# Designing a nanobody against small serum protein 1-like

The target is small serum protein 1-like from Polypteridae, possibly a single domain of it: MMFLAWTLVFSFLGISHSELCIAGQSQMVVTEDGRYVIPTYCTDPFDETIYQSGTKWRTSNCMDCYCEMGGFECCQTKIDVPQNIPDDCIMEFDQNECKYWIFKMDNRSTPC

The starting nanobody, numbered sequentially like the target: EVQLVESGGGLVQAGGSLRLSCVASGIPIWISTMAWYRQPPGNERDWVATIIATFTEYADSVKGRFTVSRDNAKNTLYLQMNSLEPEDTATYYCWDYLFDIWGQGTLVTVSS

Here is the predicted structure of the unmutated complex.
Amino acid sequence: MMFLAWTLVFSFLGISHSELCIAGQSQMVVTEDGRYVIPTYCTDPFDETIYQSGTKWRTSNCMDCYCEMGGFECCQTKIDVPQNIPDDCIMEFDQNECKYWIFKMDNRSTPC
Amino acid sequence: EVQLVESGGGLVQAGGSLRLSCVASGIPIWISTMAWYRQPPGNERDWVATIIATFTEYADSVKGRFTVSRDNAKNTLYLQMNSLEPEDTATYYCWDYLFDIWGQGTLVTVSS
């Protein structure tokens, strides 16, 4: 049984009023030809998707990550909630863009 | 409007259990780092537990007795409190780190 073993080290690397970061490192695995190596790719800590060294990506929980030589760092910036929304507008959270959109209640294609 | 509302507090005898709820409005909690804090009467607010996606951490004083979880469909954070002790008496607050908002708190009183 082959384990993709990676150690998630929850290190709050720069908790500030505006930013939260975590970091992790790939661990040794056994290759198909029986060698022990430390992978240069990273594994998303939340959904286990594989990313190559030099790749940036966004996690399912709105963290921005970067992989370098098997080590990753993911950071999340606090999200501003829109204020003073006009009565004929609504706001919706866009999970793909990780931000709020504000548009007309009766026409979603019309921005406010 | 964006808000967090705690409920489920009350009076309970030592050794008993309570489940606290924190219902979020206007924010999707599944993307947030969230935490429970408590403030004993006349004391400072103390960290109790944190949840990041599926990862949880607990203060030593509550580890093994308290469990944090969330229900994304109900947009609700929970704190299951078992084997309660009089020292657990406090006002319990939920906090959303990503959006930087607190609930109003719910009082838990544990009698001997």

Every structure and effect on binding described here was computed by a prediction model, and none was measured.

## L98N

Given L98N, predicted binding to the target dropped. In the starting design, our first baseline, CDR3 residue Leu98 lay against the target's Gln76, Lys78 and Ile79 and made a backbone-to-backbone hydrogen bond with Ile79. The variant could not be placed reliably, so its contacts are unknown. Asparagine is similar in size but polar, and probably made a poorer neighbour for Ile79. Leucine stayed.

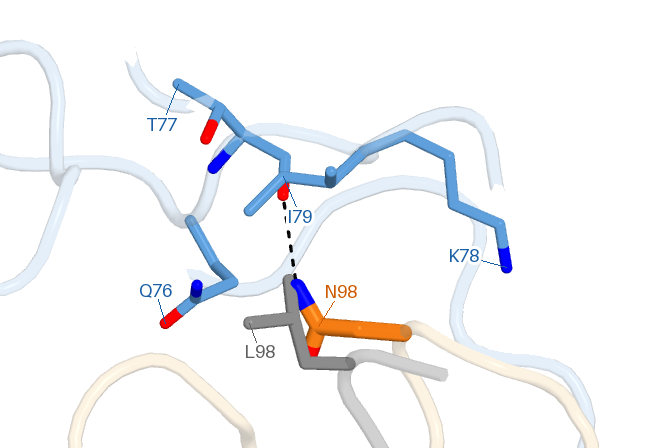
L98N beside target Gln76, Thr77, Lys78 and Ile79, with the old side chain in gray, the new one in orange and target residues in blue. These views use one predicted model apiece and draw its polar contacts as dashes; some don't hold up in repeat predictions, and the text doesn't count them.

## F55Y

The computed binding call for F55Y was a gain. Phe55, in CDR2, had nestled among the target's Leu8, Phe10 and Phe46. Tyrosine kept Leu8 and Phe46, traded Phe10 for Trp6, and formed a hydrogen bond to the backbone of target Pro45. The likely advantage was a ring that still suited this hydrophobic patch, now with a hydroxyl to anchor it. This variant became the baseline.

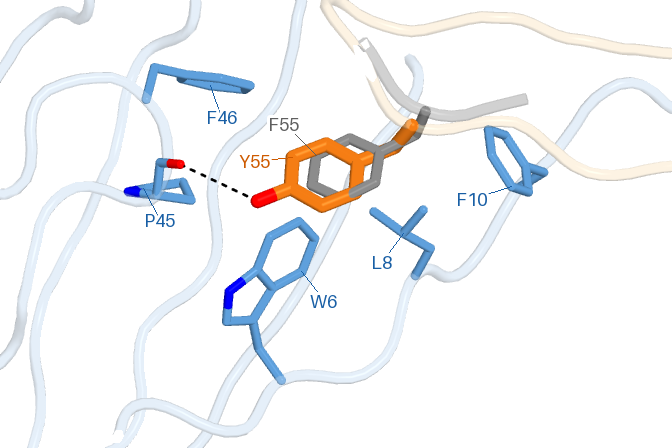
F55Y among target Trp6, Leu8, Phe10, Pro45 and Phe46.

## L98F

On a quick pass, L98F seemed to hurt predicted binding badly. The baseline's Leu98 touched target Gln76 and Ile79 and held its backbone bond to Ile79. Phenylalanine kept the position hydrophobic while adding a rigid ring, but the model found no convincing arrangement for this complex, which left the cause open. The baseline was unchanged.

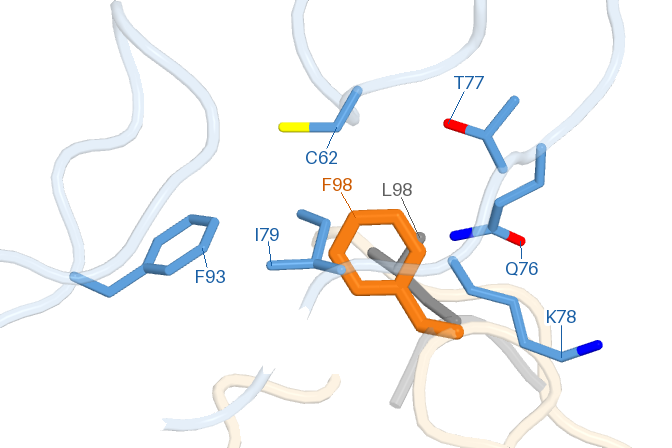
L98F near target Cys62, Gln76, Ile79 and Phe93.

## Y55L/L98H/F99P

It seemed that Y55L/L98H/F99P left the modelled affinity lower. No trustworthy pose emerged. Leucine at 55 could not offer tyrosine's bond to target Pro45, and histidine put a polar ring beside target Ile79. Proline constrained the CDR3 backbone and removed the ring that had touched target Ile79, Val81, Phe93 and Tyr100. Any of these could have contributed, and none was kept.

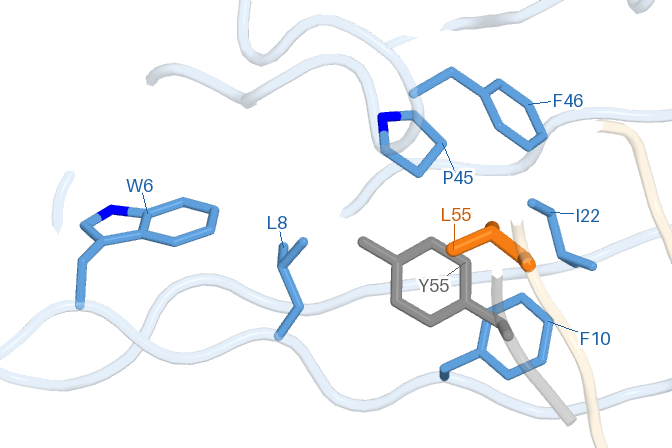
Y55L with target Trp6, Leu8, Phe10, Pro45 and Phe46.

## W30L

When the binder took on W30L, the predicted result was a loss of binding. Trp30, in CDR1, only grazed the target's Asn61 and Gln95, and leucine kept just the faint touch on Asn61. So small a change in contacts does not readily explain the loss, though tryptophan may have helped shape the loop. It was retained.

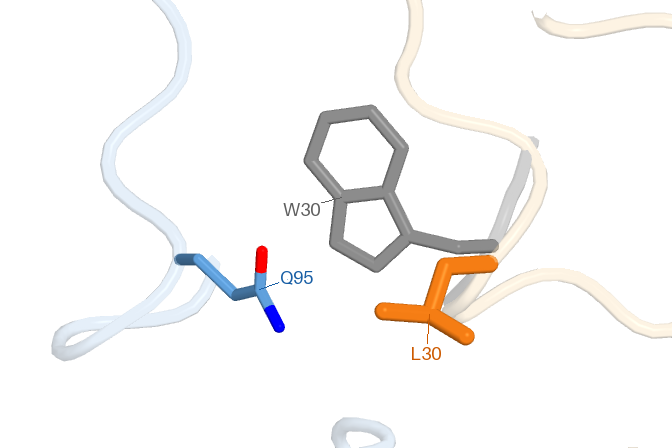
W30L next to target Gln95.

## I31F/Y55F/L98R

With I31F/Y55F/L98R, the binder was predicted to grip the target far worse. CDR1's Ile31 had rested on target Asn61, Phe93 and Gln95, with its backbone bonded to Gln76. The variant enlarged that side chain, undid the favourable replacement at 55, and put a positive charge at 98, near target Lys78. With its placement uncertain, the blame could not be divided, and all three were dropped.

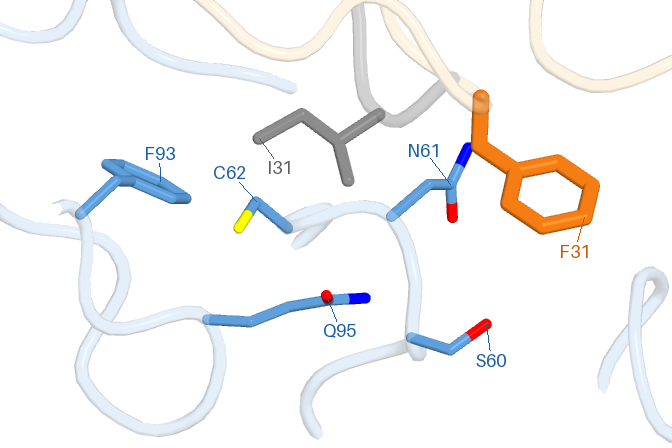
I31F, laid onto the earlier design's pose, near target Asn61, Cys62, Phe93 and Gln95.

## E57F/Y97N/F99Y

Computed binding fell sharply given E57F/Y97N/F99Y. The binder's Glu57 had touched target Phe10, while Tyr97 lay across target Glu19, Leu20, Gln76 and Lys78 and made backbone-directed hydrogen bonds there. Asparagine would cover much less of that surface, and tyrosine at 99 brought a hydroxyl into a largely hydrophobic area. These remain guesses, since the replacements came together and gave no dependable complex. The baseline stood.

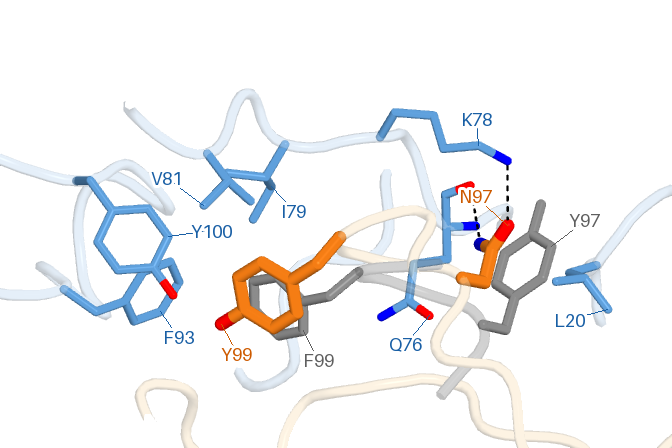
Y97N and F99Y with target Leu20, Gln76, Lys78, Ile79, Val81, Phe93 and Tyr100.

## S32V

The prediction for S32V was a large loss. Ser32, in CDR1, merely brushed target Gln76, and the valine variant did not settle into a credible pose. That light contact explains little. Perhaps a branched side chain crowded the loop, or the serine hydroxyl supported its shape. Serine was kept.

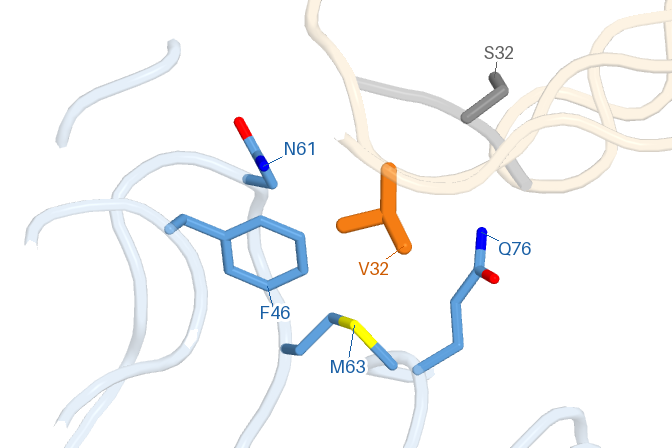
S32V near target Phe46, Asn61, Met63 and Gln76.

## T33I

A first look at T33I suggested severe harm to modelled binding. The binder's Thr33 both leaned on target Leu20 and hydrogen-bonded to target Gln76. Isoleucine is branched like threonine, but it is larger and has no hydroxyl. Although the variant's contacts could not be established, a lost polar link or added crowding would fit the result. Threonine remained.

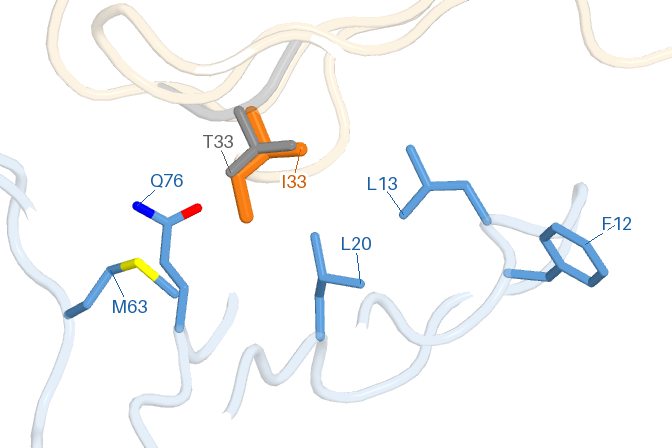
T33I among target Phe12, Leu20, Met63 and Gln76.

## Y97F

Y97F appeared to leave predicted affinity higher. The binder's Tyr97 had hydrogen-bonded to the target backbone at Ser18, Glu19, Leu20 and Gln76. Phenylalanine gave up those bonds but kept the packing against Glu19, Leu20, Gln76 and Lys78, extending it to Ser18 and Thr77. Elsewhere, binder Trp47 gained contact with target Phe12, while binder Gly26 lost its backbone bond to target Tyr100.

The ring's fit apparently mattered more than the hydroxyl. A buried polar group must give up its water, and its new bonds do not always repay that cost. Phe97 joined the baseline.

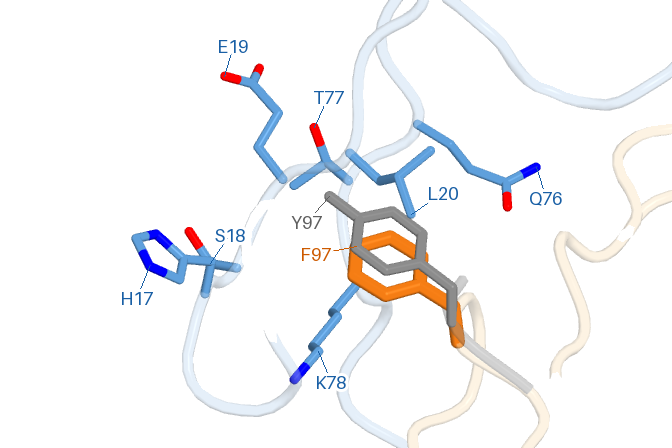
Y97F against target Ser18, Glu19, Leu20, Gln76, Thr77 and Lys78.

## S32I/Y55H/W95F

Once the binder carried S32I/Y55H/W95F, the expected result was a major loss of binding. The model could not dock it with confidence. Isoleucine at 32 echoed the unfavourable valine, histidine shortened position 55's reach toward target Pro45, and phenylalanine shrank the CDR3 ring that had met target Ile15 and Lys78. Their separate effects were unresolved, and none was carried forward.

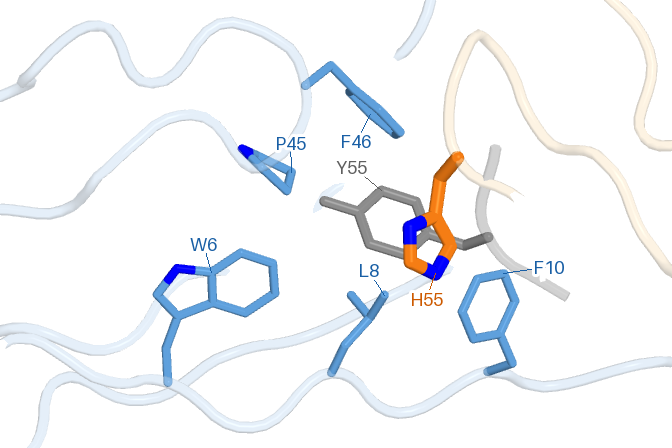
Y55H beside target Trp6, Leu8, Phe10, Pro45 and Phe46.

## D100E

With D100E, the modelled grip on the target was much weaker. The binder's Asp100 had lain against target Lys78 and formed a salt bridge with it. Glutamate preserves the charge but carries it one carbon farther out. No reliable structure showed what became of the bridge, but the result suggested that charge alone was not enough and that reach mattered too. Aspartate stayed.

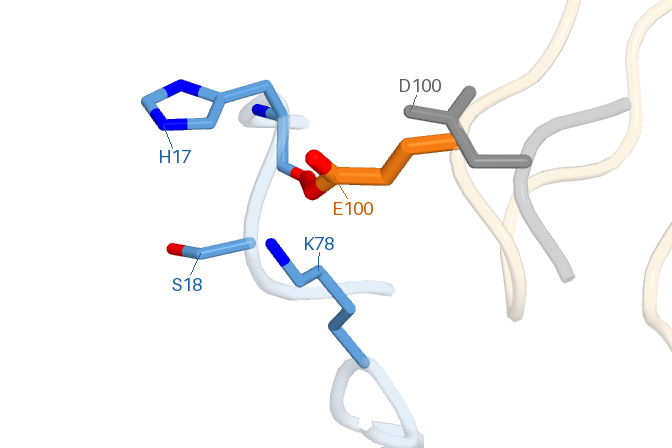
D100E near target His17, Ser18 and Lys78.

## I52L/A53G/L98F

Given I52L/A53G/L98F, predicted binding rose. In CDR2, Ile52 had touched target Phe10 and Phe46, whereas leucine reached Ile22, Phe46 and Met63. Shrinking Ala53 to glycine left only a glancing contact with target Phe46. In CDR3, Phe98 kept leucine's contacts with target Gln76 and Ile79, including the backbone bond, and added Cys62, Thr77 and Phe93. Binder Ile31 also picked up target Cys62.

L98F had fared very badly on its own in an earlier baseline. The CDR2 replacements, or the Phe97 now next door, may have let the ring settle, but no variant separated these possibilities. All three replacements entered the baseline together.

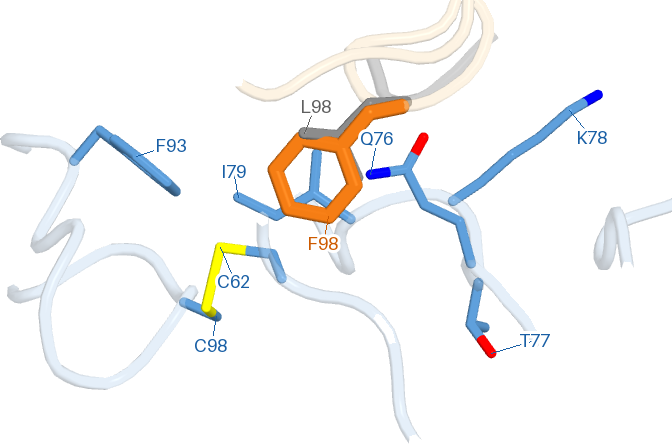
L98F among target Cys62, Gln76, Thr77, Ile79 and Phe93.

## I31Y/Y55W/F98G

The computed verdict on I31Y/Y55W/F98G was a heavy loss. Glycine removed the ring that had spanned target Cys62, Ile79 and Phe93. Tyrosine added bulk at 31, facing some of the same residues, and tryptophan replaced the hydroxyl-bearing ring beside target Pro45. Lost packing and crowding were both plausible, but the pose was too uncertain to tell. The variant was set aside.

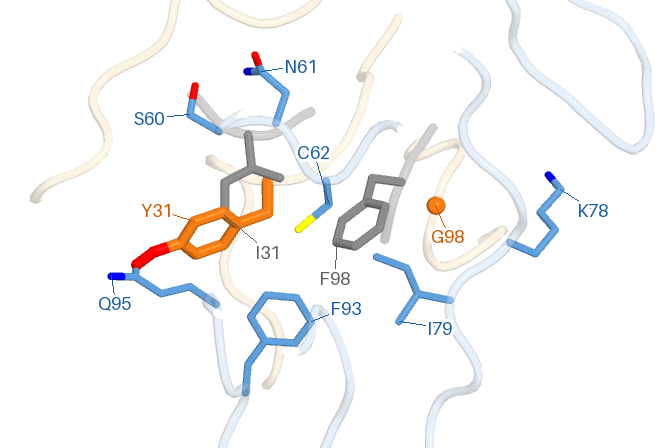
I31Y and F98G with target Asn61, Cys62, Ile79, Phe93 and Gln95.

## I31D

At a glance, I31D seemed to damage predicted binding greatly. The binder's Ile31 had sat against target Asn61, Cys62 and Phe93, with its backbone bonded to Gln76. Aspartate yielded no clear binding arrangement, probably because a charge was poorly suited to the nonpolar surfaces of Cys62 and Phe93. Isoleucine was retained.

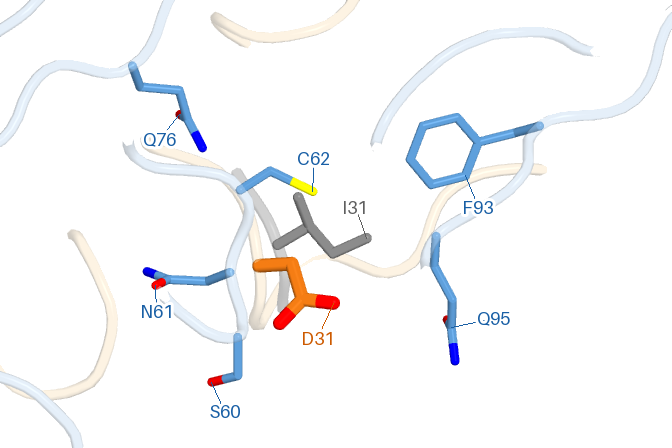
I31D, laid onto the earlier design's pose, near target Asn61, Cys62, Gln76 and Phe93.

## F99I

It seemed that F99I left the expected affinity higher. By this stage, the binder's Phe99 touched only target Ile79 and Phe93. Isoleucine kept Ile79, let go of Phe93 and restored contact with Val81 and Tyr100. Nearby, binder Val2 met target Tyr100, Gly26 regained its backbone bond to that tyrosine, and Ile27 came to rest on target Phe93. The smaller hydrophobic side chain may have let this edge of the nanobody close in. Ile99 was kept.

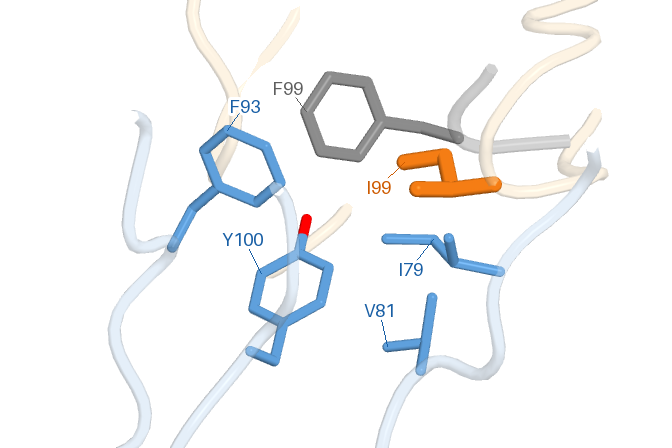
F99I among target Ile79, Val81, Phe93 and Tyr100.

## The final design

The best design overall combined I52L/A53G/F55Y/Y97F/L98F/F99I. It was predicted to bind far better than the starting nanobody, with a confidently modelled interface.

Its sequence: EVQLVESGGGLVQAGGSLRLSCVASGIPIWISTMAWYRQPPGNERDWVATILGTYTEYADSVKGRFTVSRDNAKNTLYLQMNSLEPEDTATYYCWDFFIDIWGQGTLVTVSS

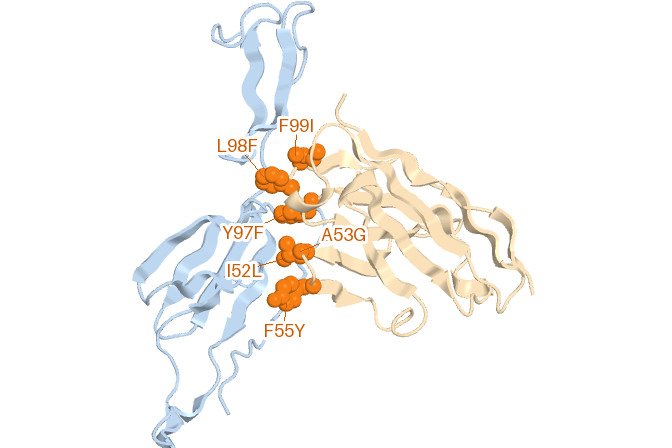
The whole final complex, with the target in pale blue, the binder in pale orange and side chains that differ from the start as orange spheres.

## What this target wants from a binder

The predictions favor a hydrophobic CDR3 centre. Phenylalanine at 97 covers target Ser18 to Leu20, Gln76 and Lys78, and a compact isoleucine at 99 meets target Ile79, Val81 and Tyr100. Position 98 bonds through its backbone to target Ile79 and does best with a nonpolar side chain, although phenylalanine was favored only alongside Phe97, Leu52 and Gly53.

In CDR2, they favor tyrosine at 55, with its ring against target Leu8, Phe10 and Phe46 and a hydrogen bond to the Pro45 backbone. Leu52 extends that patch to target Ile22 and Met63. In CDR1, they favor Ile31 against target Cys62 and Phe93, along with Trp30 and a small Ser32, despite the sparse contacts of those two.

The polar side chains worth preserving are Thr33, bonded to target Gln76, and Asp100, paired with target Lys78. The predictions argue against a charge at 31, branched hydrophobic residues at 32, isoleucine at 33, asparagine at 98 and a longer acid at 100. Aromatics at 31 and other residues at 95 or 57 appeared only in losing combinations, so the case against them is weaker.